Engineer: A phenylalanine sits in a loop of our target, the bacterial 16S rRNA methyltransferase RsmD, next to a cysteine. We have a 76-residue minibinder for that site.

Target: MPAICSMVRIISGCFKGHLIKTNQNPLLRPTSDRVKESLFSILGNLDNQRVIDLFAGSGNLGLEAISRGAESCIMVENNSQQIRLIEENISRLGLEDVVRIVKNDVRRFLKKPPETDLILADPPYNYQYFNELLNLLIGKFKAATIALEAGKHLVIPENIQNYVQSQRLIGETSLTIMRV

Starting binder: EELFDEEEAEEIFRLYKAGRPARALKLLRKRRRNAKGRESAEDFERFLEFLAKKFKRKSRRFHRFIMAILRSFRRR

Co-folded model of the target and the binder:
Amino acid sequence: MPAICSMVRIISGCFKGHLIKTNQNPLLRPTSDRVKESLFSILGNLDNQRVIDLFAGSGNLGLEAISRGAESCIMVENNSQQIRLIEENISRLGLEDVVRIVKNDVRRFLKKPPETDLILADPPYNYQYFNELLNLLIGKFKAATIALEAGKHLVIPENIQNYVQSQRLIGETSLTIMRV
Amino acid sequence: EELFDEEEAEEIFRLYKAGRPARALKLLRKRRRNAKGRESAEDFERFLEFLAKKFKRKSRRFHRFIMAILRSFRRR
């Protein structure tokens, strides 16, 4: 099998140092270590948190959350190749009973999402339903933190501004934390 | 050699099997945090080895889970 996968590292927590297989496709590049470390520093303690990883990819962000104490993670991903990577990564860590993989489109999943404490959202570049996504995130969850990764030029619509708790810029990436 | 609390070990396994590995990790972190110095680090490592051996035949997933934690601990 060709060595087209790259690796990222779990930065902290009970699985610190373990490598996570990711896709080397430049259009599907994983969150950089700088961005991941900044995100989880902002989020702080994740003990007992129920997490949804909406554009899960290979599970990079969701697995970091679990390593840092998250109770469970639902990983929403529609691409079969990425799902196979999630399955490989969770199997190596013995986390099959912590992670629930949902093969679905994110907007369809968000029609009736389960209760959660933290939502991680890292939509692909040029996600054509970005405004609809924002409205679903603020409209479908209660008492939850939403961590949104986007490009550095992201402009938060006026109707969303009241939910924003913080925003950070790391290189070409913005991290927006919202509370609903 | 050293005797480990069987009830603590069973509780950790029970939580993992119930789909609550984060709670099992919390107990492991508490045991680790109550340790002081090198002797306590060796004790925690041996406890993880004990867990891995004790439940290997009952759950290969739990075994991989404990071994992953052990490998992370050893690489510090």

Analyst: That is the target's F15, which meets binder helix 4. Every structure and outcome here is computed, not measured. Mutations are always in the binder, and the residues they touch are the target's. Each step is compared with the template, the best design so far.

Engineer: Step one is R to L at position 64 and R to A at position 71, in helix 4.

Analyst: R64 forms a salt bridge with E96 and hydrogen-bonds to the S91 backbone, while R71 rests against H18. The pair underperforms in silico, with no reliable placement. Leucine cannot make those polar bonds, though either mutation could be responsible.

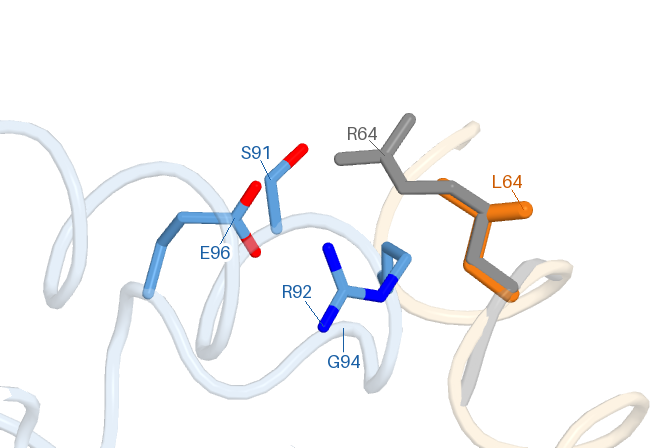
R to L at position 64, overlaid on the template's pose near target S91, R92 and E96, with the old side chain gray, the new orange and the target blue. Here and below, any dashes link polar atoms that lie close in one sampled model; the text goes by what most predictions agree on, which may be fewer bonds.

Engineer: What about R to N at position 20, A to V at position 22 and F to Y at position 65?

Analyst: R20, in a loop, pairs with the target's E71, which A22 in helix 2 also touches. F65 in helix 4 lies against F15, G94 and L95. The calculation disfavors the set and leaves its docking uncertain. Lost charge, crowding or a poorly accommodated hydroxyl could each contribute.

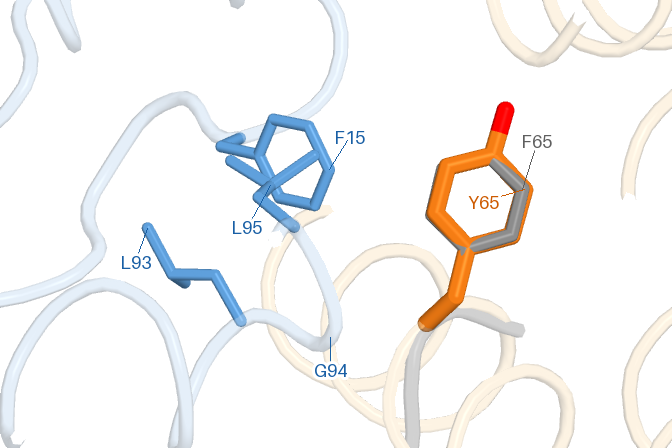
F to Y at position 65, beside target F15, L93, G94 and L95.

Engineer: A to N at position 22, with S to V at position 72?

Analyst: A22 touches the target's E71; S72 in helix 4 meets F15 and hydrogen-bonds to the K16 backbone. These mutations are expected to hurt, and no dependable pose emerges. Valine lacks serine's hydroxyl, one possible cause.

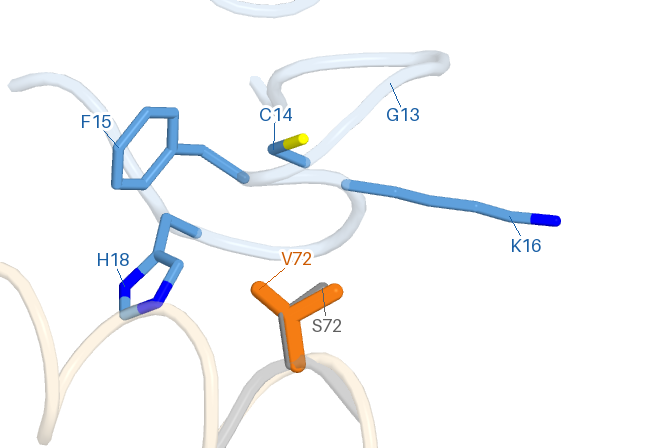
S to V at position 72, overlaid near target F15 and K16.

Engineer: R to Y at position 64, alone?

Analyst: This replaces the arginine linking S91 and E96. It is predicted to be deleterious, leaving the placement unresolved. Tyrosine can donate a hydrogen bond, but probably cannot substitute for a flexible positive partner to E96.

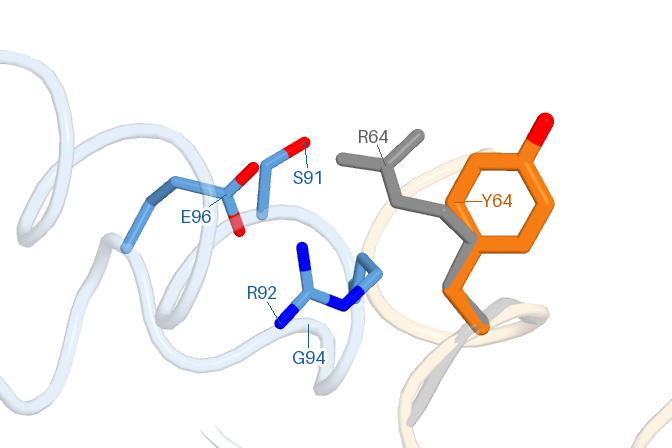
R to Y at position 64, overlaid near target S91 and E96.

Engineer: A to G at position 22?

Analyst: That removes the methyl against the target's E71. The variant outperforms in silico and becomes the template. G22 only grazes G69, A70 and E71, but binder R20 now leans on E71, R23 makes a backbone hydrogen bond with it, and R76 bonds to the G13 backbone. Less bulk may let the helix settle closer.

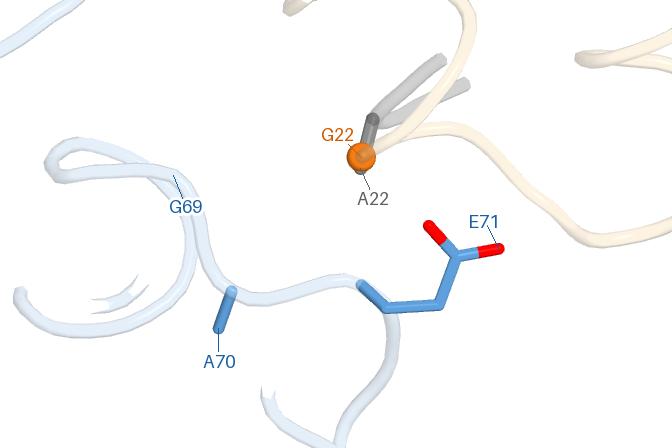
A to G at position 22, beside target G69, A70 and E71.

Engineer: R to K at position 61?

Analyst: R61, in helix 4, lies along E96 and forms a salt bridge with D97. The calculation disfavors lysine and finds no convincing arrangement. Since the charge is retained, arginine's reach or broad guanidinium group probably matters.

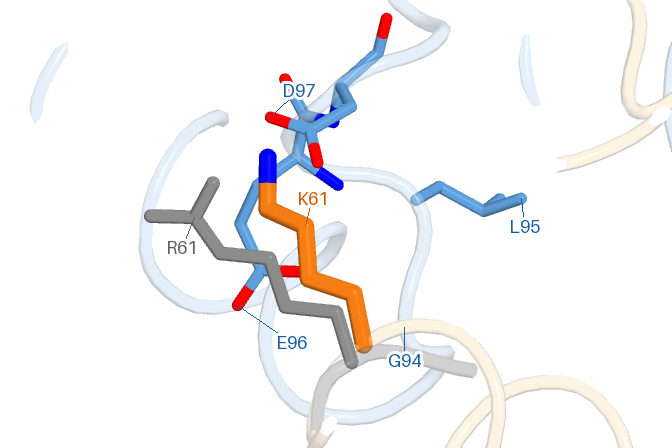
R to K at position 61, overlaid near target E96 and D97.

Engineer: G to F at position 19 and R to L at position 75?

Analyst: Loop residue G19 skims the target's E71, D97 and V98; R75 in helix 4 brushes K16, G17 and H18. The combination underperforms in silico. F19 reaches D97, L75 grazes G17 and binder L25 meets F15, but the contacts gained with G22 vanish, perhaps outweighing those additions.

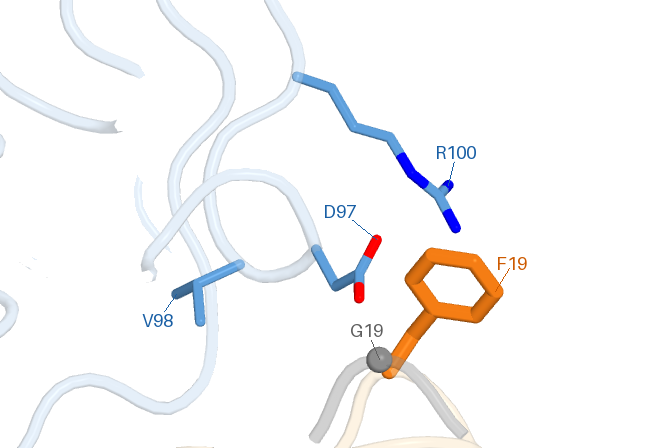
G to F at position 19, beside target D97, V98 and R100.

Engineer: K to E at position 26, R to W at position 61 and R to Q at position 64?

Analyst: K26 in helix 2 brushes N48, and the arginines pair with D97 and E96. This is expected to hurt badly, and the binder has no trustworthy position. Removing positive charges and adding a negative one plausibly suits this acidic surface poorly.

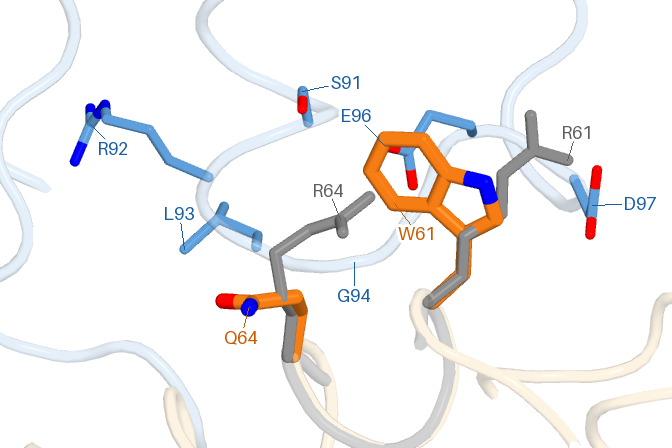
R to W at position 61 and R to Q at position 64, overlaid near target S91, E96 and D97.

Engineer: R to E at position 71?

Analyst: The arginine rests against H18. The reversal is predicted to be neutral, so the template stays. The glutamate makes no lasting contact and the binder docks differently, so this only tentatively suggests the H18 contact is dispensable.

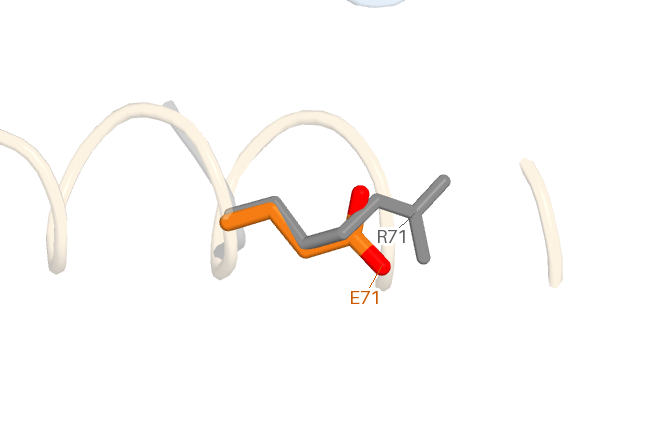
R to E at position 71, with the old binder laid onto the new pose and no target residue close enough to draw.

Engineer: P to F at position 21, F to I at position 65 and S to Y at position 72?

Analyst: P21 in helix 2 touches V98, F65 covers F15, G94 and L95, and S72 meets F15 while bonding to the C14 and K16 backbones. The trio is disfavored by the calculation. In a changed pose, F21 takes F15 and makes a backbone bond with G94, I65 skims C14 and H18, and Y72 reaches G13 and R68. The new aromatics may not fit the original arrangement.

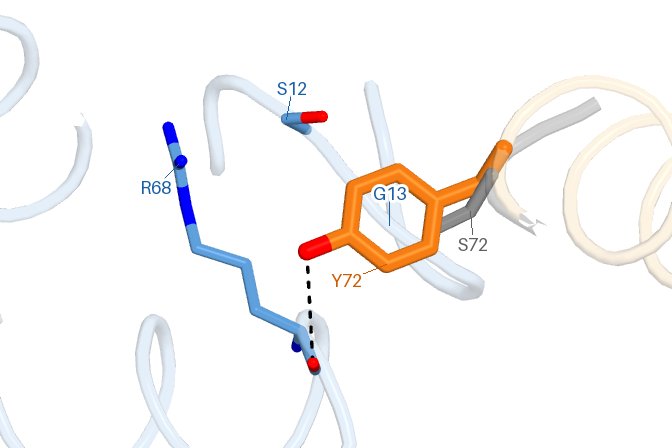
S to Y at position 72, with the old binder laid onto the new pose, beside target S12, G13 and R68.

Engineer: R to L at position 29?

Analyst: R29, in helix 2, lies against C14 and forms a salt bridge with D47. Leucine is predicted to be strongly deleterious, with no credible docking. This template may depend on that salt bridge, or leucine's shape may fit poorly.

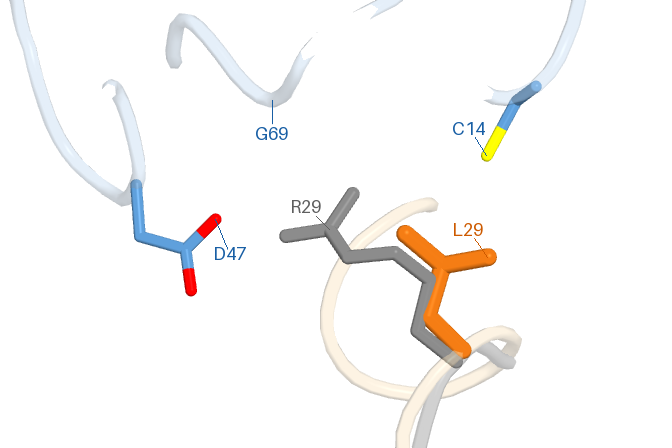
R to L at position 29, overlaid near target C14, D47 and G69.

Engineer: G to E at position 22, K to R at position 26 and I to L at position 69?

Analyst: G22 grazes the target's G69 through E71, K26 brushes N48, and I69 in helix 4 sits against F15. The variant underperforms heavily in silico and its pose is uncertain. Glutamate beside the target's E71 could crowd and repel, but it is not isolated here.

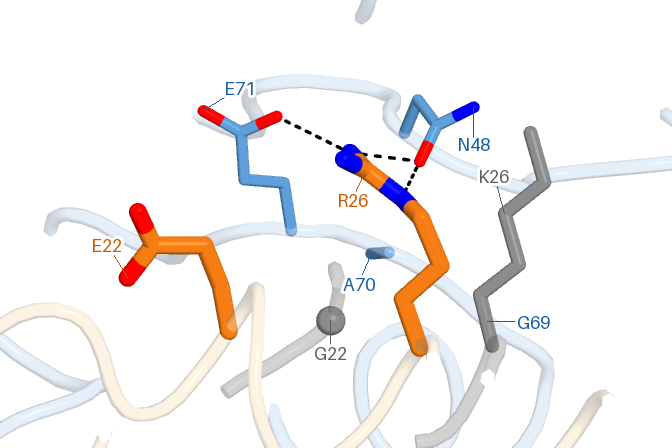
G to E at position 22 and K to R at position 26, beside target N48, G69, A70 and E71.

Engineer: R to Q at position 64, R to N at position 71 and S to D at position 72?

Analyst: R64 holds S91 and E96, R71 touches H18, and S72 bonds to the backbone flanking F15. The calculation strongly disfavors this set, without settling on a placement. Glutamine forfeits the salt bridge and aspartate cannot donate serine's hydrogen bond; either might matter.

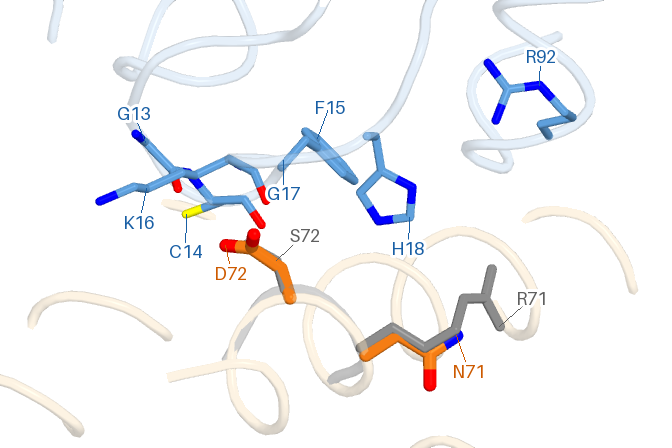
S to D at position 72 and R to N at position 71, overlaid near target C14, F15, K16 and H18.

Engineer: R to F at position 32 and F to M at position 65?

Analyst: R32 in helix 2 has no consistent partner; F65 contacts F15, G94 and L95. The pair is expected to help greatly and becomes the template. F32 covers C14, and M65 keeps the same neighbors. Binder Y16 trades its G94 backbone bond for one to D97, which P21 also touches, while R20 and R23 lose contacts with the target's E71. Added nonpolar burial and methionine's flexibility are plausible reasons, but the credit cannot be divided.

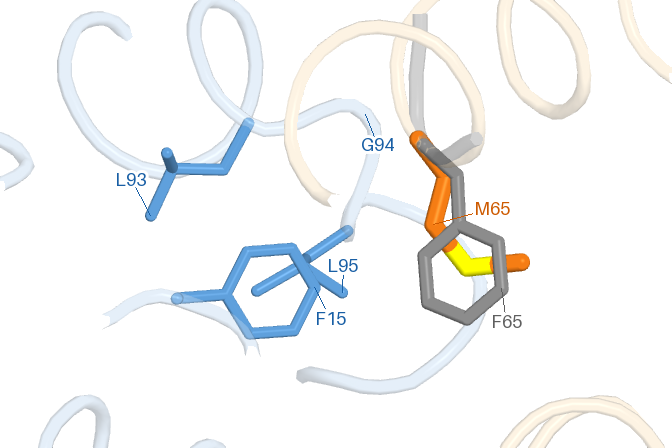
F to M at position 65, beside target F15, L93, G94 and L95.

Engineer: R to M at position 61 and R to Q at position 71?

Analyst: R61 touches E96 and pairs with D97; R71 meets H18. This underperforms by a wide margin in silico. M61 and Q71 still touch E96 and H18, but the salt bridge disappears and binder Y16 no longer rests against D97. Given the earlier lysine result, position 61 is the likelier cause.

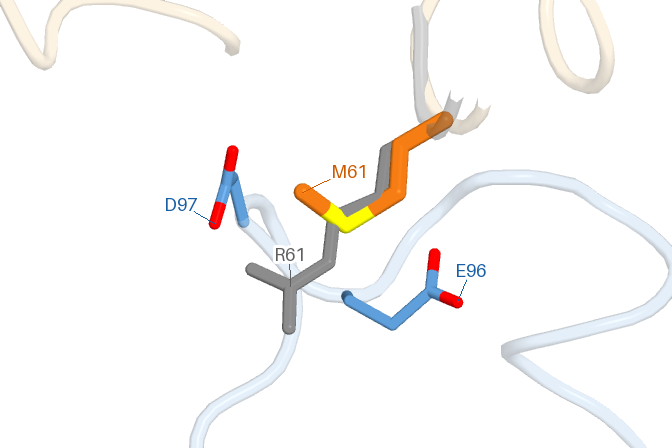
R to M at position 61, beside target E96 and D97.

Engineer: L to I at position 25 and F to N at position 32?

Analyst: In helix 2, L25 contacts F15 and V98, and F32 covers C14. Together the mutations are predicted to be highly deleterious. I25 keeps only F15, and N32 merely brushes N48. Binder R29 regains D47 but loses bonds to the I66 and A70 backbones, and K26 loses its N48 bond. Reduced nonpolar cover is a likely contributor.

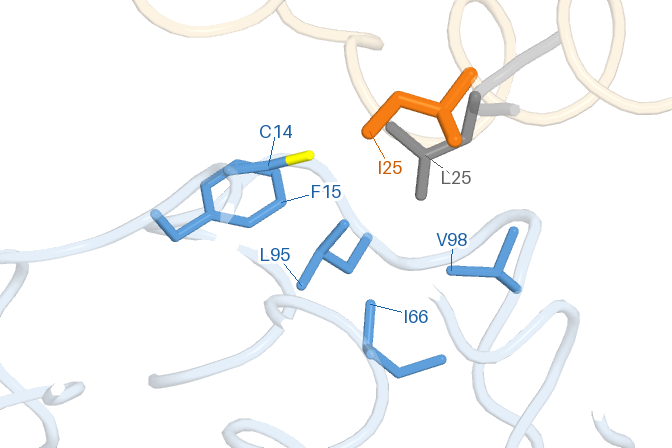
L to I at position 25, beside target C14, F15 and V98.

Engineer: P to A at position 21, K to Q at position 26 and R to I at position 29?

Analyst: P21 touches D97 and V98, and K26 hydrogen-bonds to N48. R29 lies against C14 and G69, bonding to the I66, G69 and A70 backbones. The calculation favors the set, making it the template. A21 keeps D97, Q26 touches N48 and bonds to the G69 backbone, and I29 retains C14 and G69, though M65 leaves F15. Unlike when leucine was tried, R29 was not pairing with D47, and binder R33 makes that salt bridge in this design. That, or the accompanying mutations, may make a nonpolar residue acceptable.

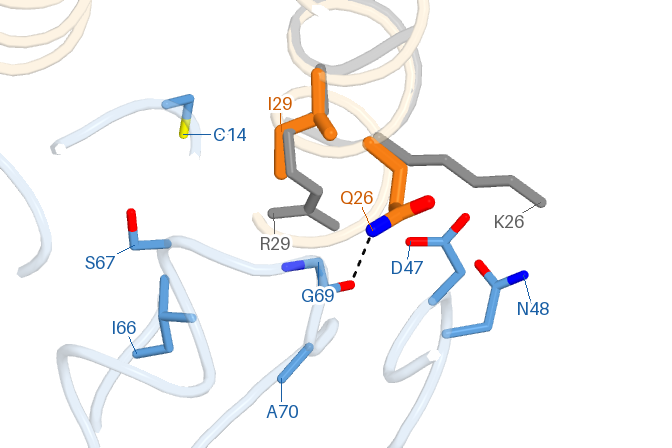
R to I at position 29 and K to Q at position 26, beside target C14, D47, N48 and G69.

Engineer: Which design comes out best, and what does this target want?

Analyst: That last template, which is predicted to far outperform the start and has a confidently modelled interface.

Final binder: EELFDEEEAEEIFRLYKAGRAGRALQLLIKRFRNAKGRESAEDFERFLEFLAKKFKRKSRRFHRMIMAILRSFRRR

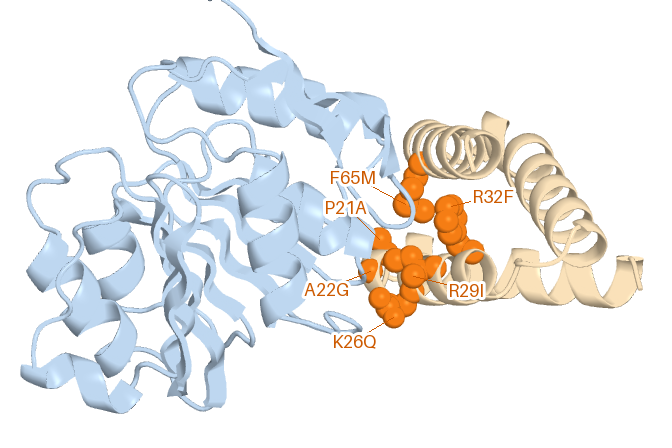
The final complex, with the target pale blue, the binder pale orange and side chains differing from the start as orange spheres.

Analyst: The predictions favor nonpolar cover over the target's C14 and F15, supplied by binder L25, I29, F32, A68 and I69, with M65 against G94 and L95. Around that patch they favor arginines at binder positions 61 and 64 for D97 and E96, and a positive partner for D47. Binder Y16, Q26 and S72 add hydrogen bonds, and position 22 does best as glycine.

They disfavor replacing R61, even with lysine, or R64. Larger residues at positions 22 and 72 and a polar one at 32 also look risky, though those appeared only alongside other mutations.